# Mutating a minibinder against an Asaia fasciclin domain-containing protein

The target is a fasciclin domain-containing protein from Asaia.

Target sequence: MSSSHMYHASTKSETSSPVAYQEPPTFSFSDRPLLDNISASLELADYRKALRQSAMFARLGRNGPFTVFAIPNEPFERYAAQVPGGLMNPQNATTLRQILGYTIVRGNWSPAGLNATMKRLKSDRIALKTLGGDALTLQRDASSGQFTLVNMTGRVARIWLNGAPQSNGTLYITQDILPPRG

Starting binder: SKNEARLTIFEQMREFGRNLKSSLTFKEALKKFLKFLKKLVKKYGHKFTKEELENIIIQLTYYFIRVFLKKKAQ

Folding the sequences together gives this model.
Amino acid sequence: MSSSHMYHASTKSETSSPVAYQEPPTFSFSDRPLLDNISASLELADYRKALRQSAMFARLGRNGPFTVFAIPNEPFERYAAQVPGGLMNPQNATTLRQILGYTIVRGNWSPAGLNATMKRLKSDRIALKTLGGDALTLQRDASSGQFTLVNMTGRVARIWLNGAPQSNGTLYITQDILPPRG
Amino acid sequence: SKNEARLTIFEQMREFGRNLKSSLTFKEALKKFLKFLKKLVKKYGHKFTKEELENIIIQLTYYFIRVFLKKKAQ
């Protein structure tokens, strides 16, 4: 990987996926807000477009802090292609908004904060209230220690444990899109 | 603006990747990528600090390598 030194080149992730080479790198500055770092990432380009099209962009610019489980291009495109007419088609605007609202949680949920809360509650699960209003379960796998997201119907998406600090929150990258239901 | 230029660069890179022929050797693909990169830097480079431009170039290069390898695996 030529000159692959990243701004926050974290080689310390204890839970980096075995397929981490295939995950897009995250280029972020801890002193900049979520929207700036999302906009500066090629690998989150589809997510950024979706945020703008759904009117979520403006919401993330106000009333932080937020925790964002951003979707990289490849899984976004895979899911979008399966939606009749395409996820970004205006006919699917309600579905798009529901998916994006489900990726955003109020509050600053750093990896350390998640682990501390799980320890305090003596639970491997935290129910997070998303911006869309639906509950998102964050679960820690007992065998690997990795965080996963579970939707309201039990569907699972994996995330990285090394959330990137932002001036107004924390940025995670998921390995798949997770709608609230289905 | 700087943000608009960055988004345009990224969209053009994604289009470049979509149009990259799977039949090309690495040398041929790299030559096309370097020509494309030179045009982007010439057109948009003045809008960025050196550090910002280096960050953009690194992201484009990583994306190029991933796209090339993915197309060869197909």

Every structure and outcome here is a computer prediction, with binding judged by how a model scores the interface and never measured.

## Histidine in place of Tyr62

The binder's Tyr62 rests against target Pro25. What does a smaller ring do here? Computed binding holds level, so the starting design remains the parent sequence, the one on which mutations are made. Histidine also lies against Pro25, suggesting that either ring can cover the proline.

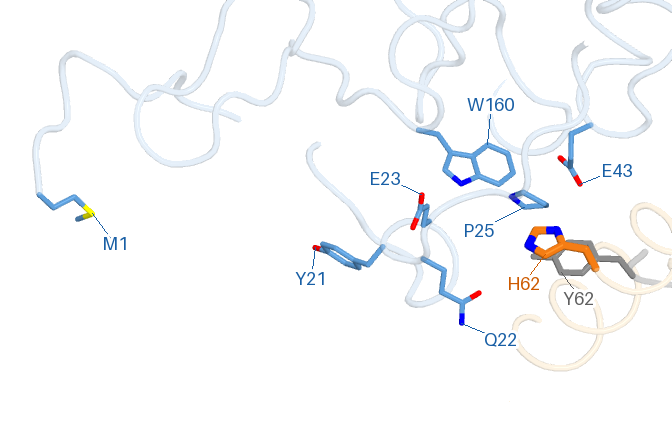
Histidine (orange) in place of Tyr62 (gray), with target residues in blue, including Pro25 and Glu43. Throughout, dashed lines are the polar contacts of just the one model drawn; only those that persist from model to model count as bonds in the text.

## Valine in place of Ile58

Can the binder's Ile58, which touches target Phe27, spare a carbon? The mutation is predicted to be harmless but is not adopted. Valine has no consistent contact with the target, so this bit of packing may contribute little.

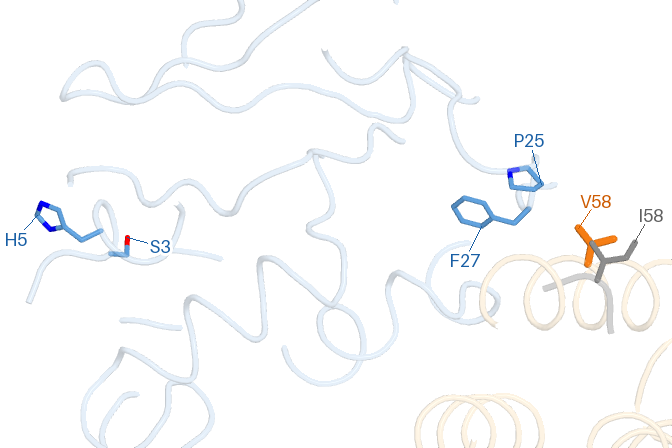
Valine in place of Ile58, near target Pro25 and Phe27.

## Leucine in place of Asn3

Asn3, in the binder's first helix, has no regular partner on the target. Does leucine change anything? Computed binding goes up, and this mutant becomes the parent sequence. Leu3 only grazes target Ser39 and Arg48, so part of the gain may come from leucine's greater tendency to form a helix.

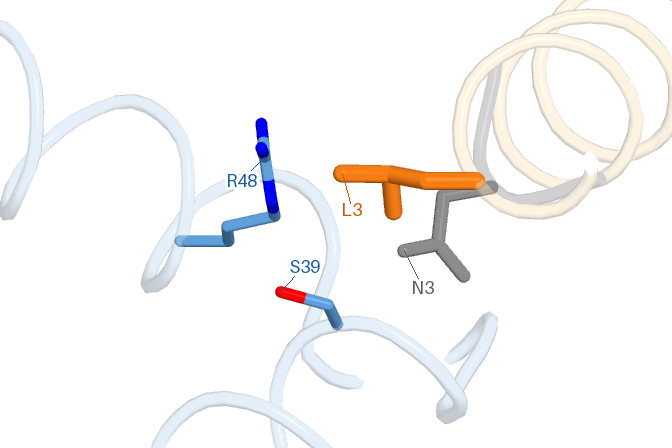
Leucine in place of Asn3, beside target Ser39 and Arg48.

## Threonine in place of Ile9

The binder's Ile9 also makes no lasting target contact. How does a polar residue fare there? The mutant scores far below the parent sequence and cannot be placed reliably on the target. Interface contacts don't explain this; threonine may disturb the binder's own helix or core.

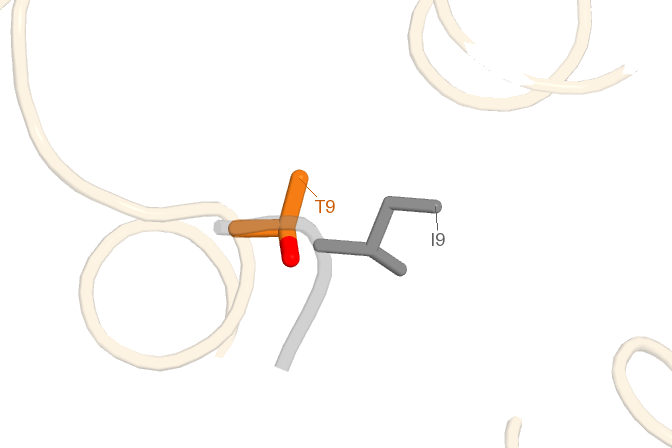
Threonine in place of Ile9, overlaid on the parent's pose, with no target residue close enough to draw.

## Tyrosine in place of Arg6, serine in place of Asn55, histidine in place of Tyr62

In the current binder, Arg6 touches target Ala40, Asn55 meets target Phe27, and Tyr62 has no steady partner. What happens when all three change? The combination is predicted to strengthen binding and is carried forward.

Tyr6 covers target Ser39 as well as Ala40, Ser55 stays on Phe27, and His62 meets target Pro25. The binder shifts, bringing its Glu52 against target Phe29 and breaking the salt bridge from its Lys70 to target Glu74. The broad tyrosine ring may help, but no single mutation can take the credit.

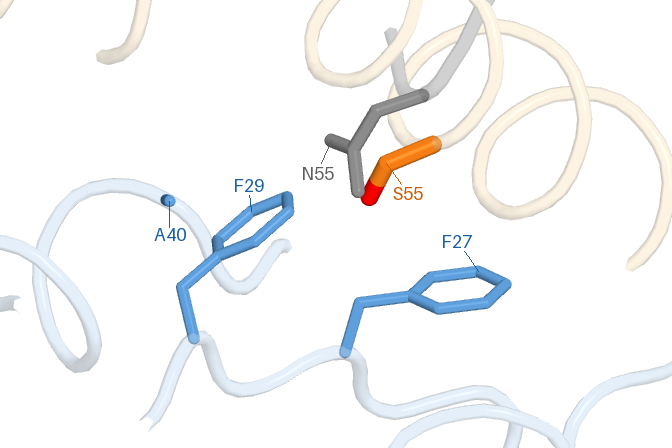
Serine in place of Asn55, with target Phe27, Phe29 and Ala40.

## Methionine in place of Phe10, valine in place of Ile58, phenylalanine in place of Gln59

The binder's Phe10 lies across target Ala40, Ser41 and Leu42. Its Ile58 and Gln59 touch target Phe27, and Gln59 hydrogen-bonds to the backbone of Ala40 and Leu42. How does this patch respond to new hydrophobic shapes?

Computed binding goes down sharply, leaving no trustworthy model of the complex. Valine was tolerated earlier, so suspicion falls on the other two: methionine lacks a flat ring, and phenylalanine cannot make glutamine's hydrogen bonds.

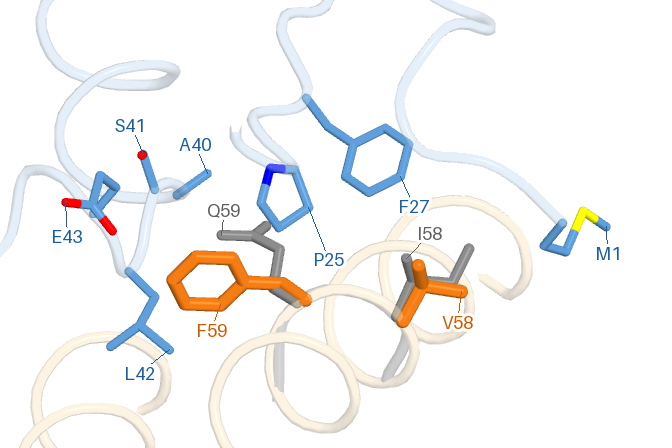
Phenylalanine in place of Gln59 and valine in place of Ile58, overlaid on the parent's pose near target Phe27, Ala40 and Leu42.

## Leucine in place of Arg14

The binder's Arg14 leans on target Leu42 and forms salt bridges with Asp46 and Glu77. Is an uncharged side chain a match for it? Leucine is predicted to be very harmful, and the binder's position becomes uncertain. The likely cause is that both target carboxylates lose their positive partner.

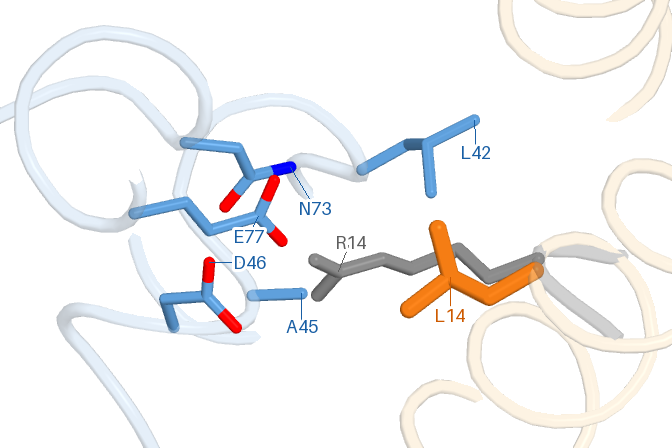
Leucine in place of Arg14, overlaid on the parent's pose near target Leu42, Asp46 and Glu77.

## Glutamate in place of Tyr63

What if the binder's Tyr63, another neighbor of target Leu42, becomes acidic? The mutant is far inferior by the score, with no dependable bound arrangement. A carboxylate prefers water and is probably a poor substitute for a ring against leucine.

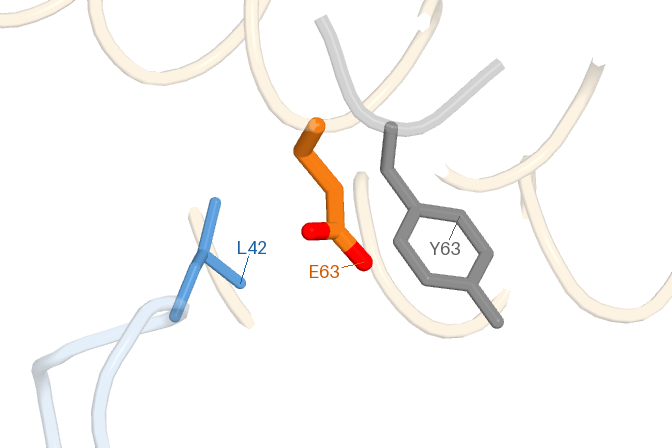
Glutamate in place of Tyr63, beside target Leu42.

## Lysine in place of Arg66

In this parent sequence, Arg66 lies against target Val19. Does the kind of positive side chain matter? The two score about alike, and arginine stays. Lysine forms a salt bridge with target Glu43, perhaps trading one modest contact for another.

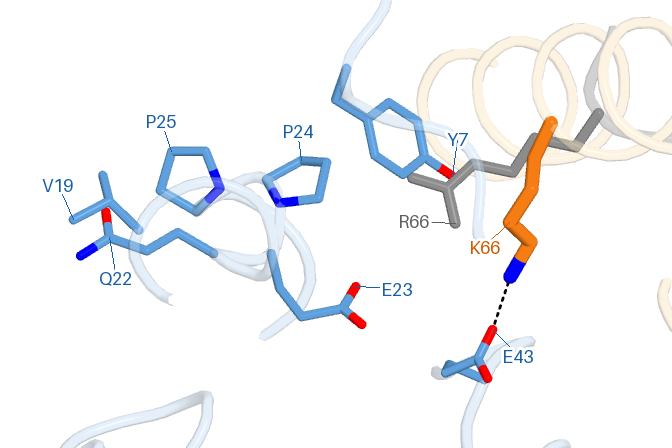
Lysine in place of Arg66, with target Val19, Gln22 and Glu43.

## Glycine in place of Leu3

The binder's Leu3 now sits against target Asp36. What follows from removing its side chain? Glycine is predicted to weaken binding greatly, and no convincing pose emerges. It offers nothing to pack with, and its flexibility may fray the start of the helix.

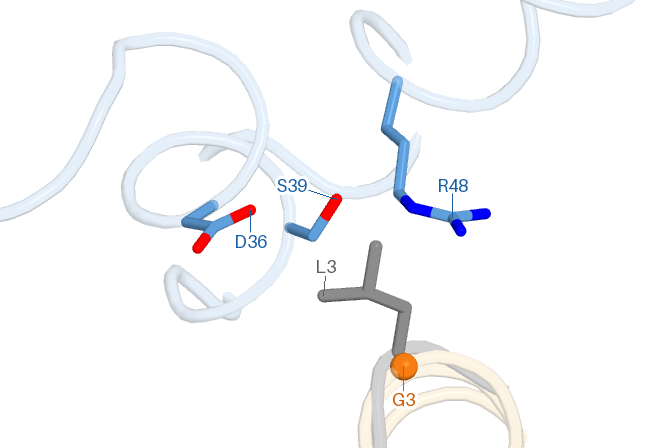
Glycine in place of Leu3, overlaid on the parent's pose near target Asp36, Ser39 and Arg48.

## Alanine in place of Leu7

The binder's Leu7 brushes target Arg48 and Arg52. What does trimming it do? The mutation is predicted to be helpful and joins the parent sequence. Ala7 still skims Arg48, while the binder's Leu3 gains contact with target Ser39. A small, helix-friendly residue may let this end of the helix settle more snugly.

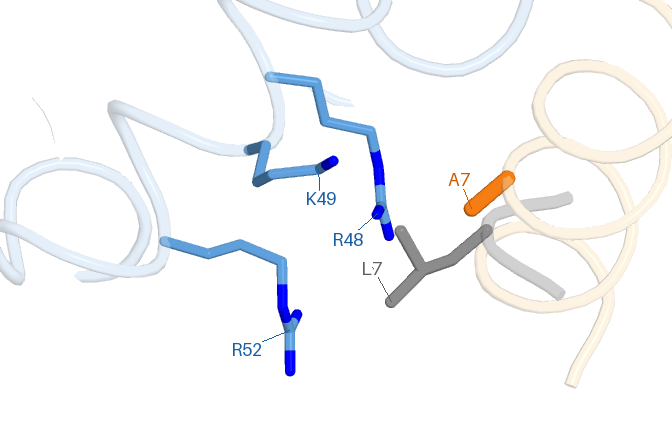
Alanine in place of Leu7, near target Arg48, Lys49 and Arg52.

## Leucine in place of Tyr6, valine in place of Glu51, leucine in place of Arg66

On the binder, Tyr6 covers target Ser39 and Ala40, Glu51 touches target Phe29, and Arg66 now pairs with target Glu43. How do three aliphatic replacements fare? The mutant scores below the parent sequence.

Val51 keeps Phe29, but Leu6 reaches only Ala40, and the binder's Leu3 also loses Ser39. Leu66 exchanges the salt bridge for a glancing touch on target Gln22. Losses at either end could be responsible.

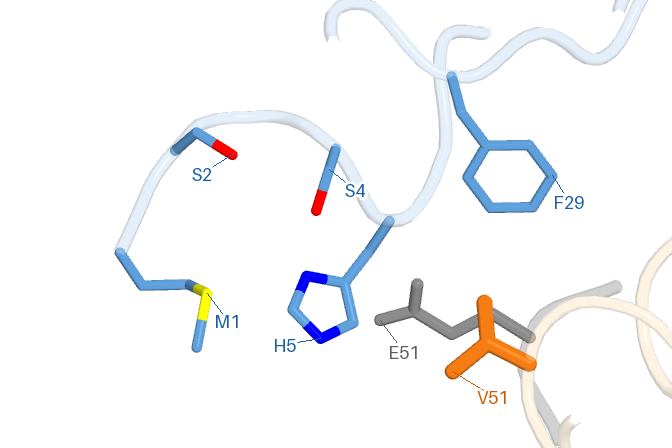
Valine in place of Glu51, with target Met1, Ser2 and Phe29.

## Aspartate in place of Glu51

Does the binder's Glu51 need its full length against target Phe29? Computed binding is essentially unchanged, and glutamate is retained. Aspartate reaches the same ring, so length seems unimportant here.

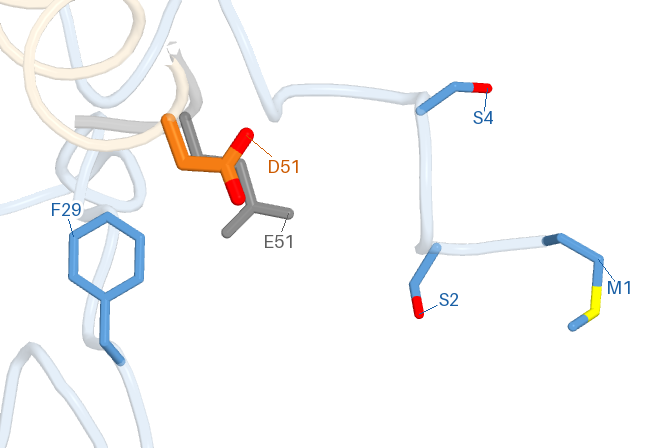
Aspartate in place of Glu51, near target Ser2, Ser4 and Phe29.

## Leucine in place of Tyr6

What does leucine do on its own where the binder's Tyr6 spans target Ser39 and Ala40? It is predicted to weaken binding. Once again Leu6 holds only Ala40, and the binder's Leu3 slips off Ser39. This mutation could therefore account for the earlier triple mutant's decline, probably because leucine covers less surface than tyrosine.

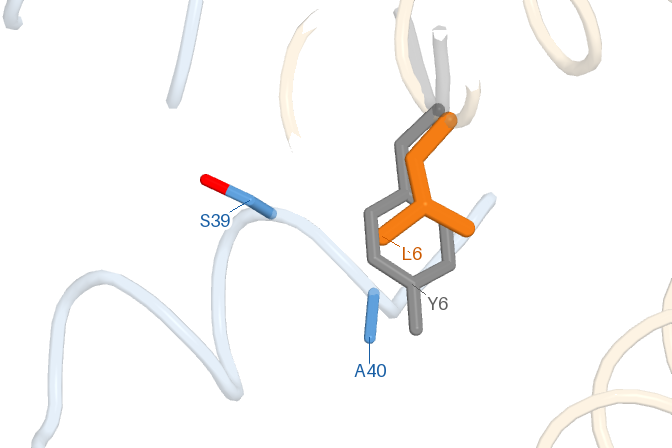
Leucine in place of Tyr6, beside target Ser39 and Ala40.

## Glutamate in place of Leu3, leucine in place of Glu4, alanine in place of Glu54

The binder's Leu3 touches target Asp36 and Ser39, and its backbone hydrogen-bonds to target Arg48. Its Glu4 just reaches Arg48, while its Glu54 has no regular partner. What comes of rearranging the charges? The mutant scores level with the parent sequence and is set aside.

Glu3 lies against target Ser39, Arg48 and Phe57 and forms salt bridges with Arg48 and Arg52. Leu4 and Ala54 make no lasting contact. The cost of pulling charges out of water may offset the new bridges, though the other mutations cloud the comparison.

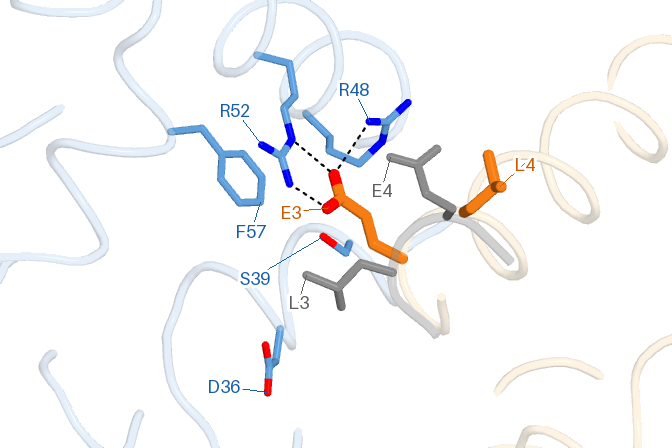
Glutamate in place of Leu3 and leucine in place of Glu4, with target Ser39, Arg48, Arg52 and Phe57.

## Lysine in place of Arg66, with Ala7 present

Now that the binder's Arg66 pairs with target Glu43, does lysine compare differently? It is again predicted to be harmless, and the parent sequence stands. Lysine keeps the salt bridge, suggesting that either positive group serves.

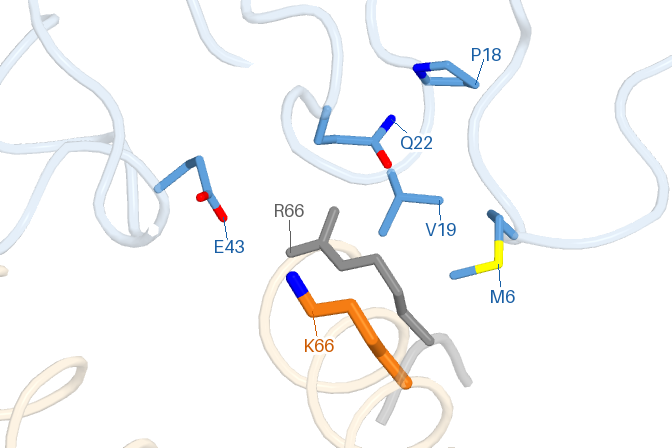
Lysine in place of Arg66, near target Met6, Val19 and Glu43.

## Glycine in place of Gln59

The binder's Gln59 hydrogen-bonds to the target backbone at Ala40 and Leu42. Can the interface do without this side chain? Computed binding goes down steeply. Gly59 makes only faint contact with Leu42, and a new contact between binder Arg66 and target Val19 does not compensate. Lost hydrogen bonds would explain both this result and the phenylalanine-containing mutant, though glycine may also loosen the helix.

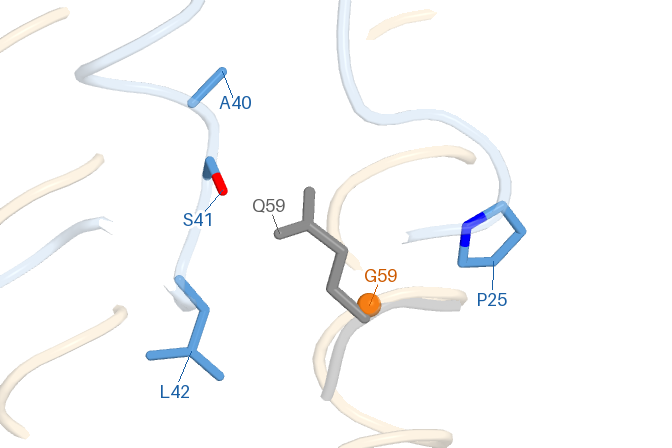
Glycine in place of Gln59, with target Ala40, Ser41 and Leu42.

## Phenylalanine in place of Tyr6, leucine in place of Phe10, alanine in place of Arg66

Together, the binder's Tyr6 and Phe10 cover target Ser39 through Leu42, while its Arg66 pairs with target Glu43. What happens when each gets smaller? The mutant is far inferior by the score, and its placement is unreliable. Losing the Phe10 ring is a plausible cause, but the missing hydroxyl and salt bridge cannot be ruled out.

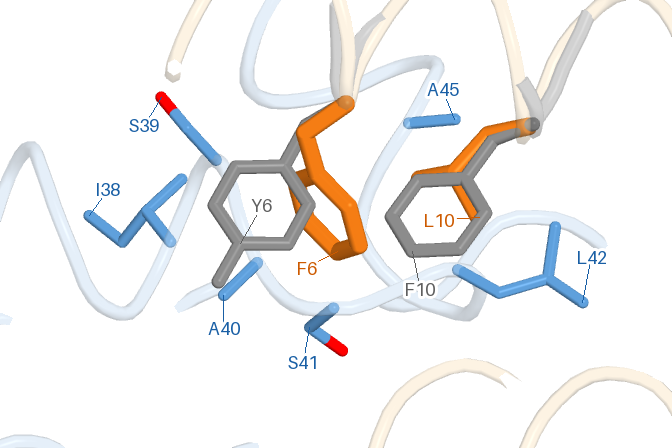
Leucine in place of Phe10 and phenylalanine in place of Tyr6, overlaid on the parent's pose near target Ser39, Ala40, Ser41 and Leu42.

## What this target wants from a binder

The best design carries Leu3, Tyr6, Ala7, Ser55 and His62. It scores far above the start, and its interface is predicted with confidence.

Final binder: SKLEAYATIFEQMREFGRNLKSSLTFKEALKKFLKFLKKLVKKYGHKFTKEELESIIIQLTHYFIRVFLKKKAQ

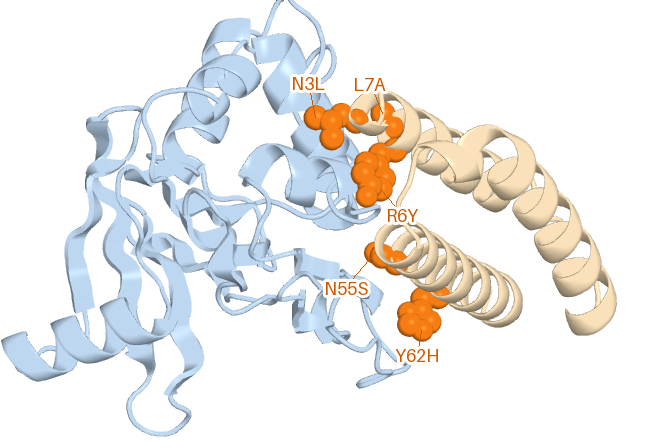
The final complex, with the target in pale blue, the binder in pale orange and the changed side chains as orange spheres.

The predictions favor a binder whose first and third helices close around target Ser39 through Leu42. Single mutations make the clearest case for three binder residues: Arg14 to pair with target Asp46 and Glu77, Gln59 to hydrogen-bond to the target backbone, and aromatic Tyr63 against target Leu42. Tyrosine is preferred to leucine at binder position 6. Phe10 also looks central, although it is only ever changed alongside other residues.

Near the binder's N-terminus, the predictions favor a substantial, helix-friendly side chain at position 3 (leucine, or perhaps glutamate) and a small one at 7. There is more freedom elsewhere: either acid at 51, isoleucine or valine at 58, tyrosine or histidine at 62, and arginine or lysine at 66.

They disfavor glycine at binder positions 3 and 59, leucine at 14, an acid at 63, and threonine at 9, a position that matters even without a steady contact with the target.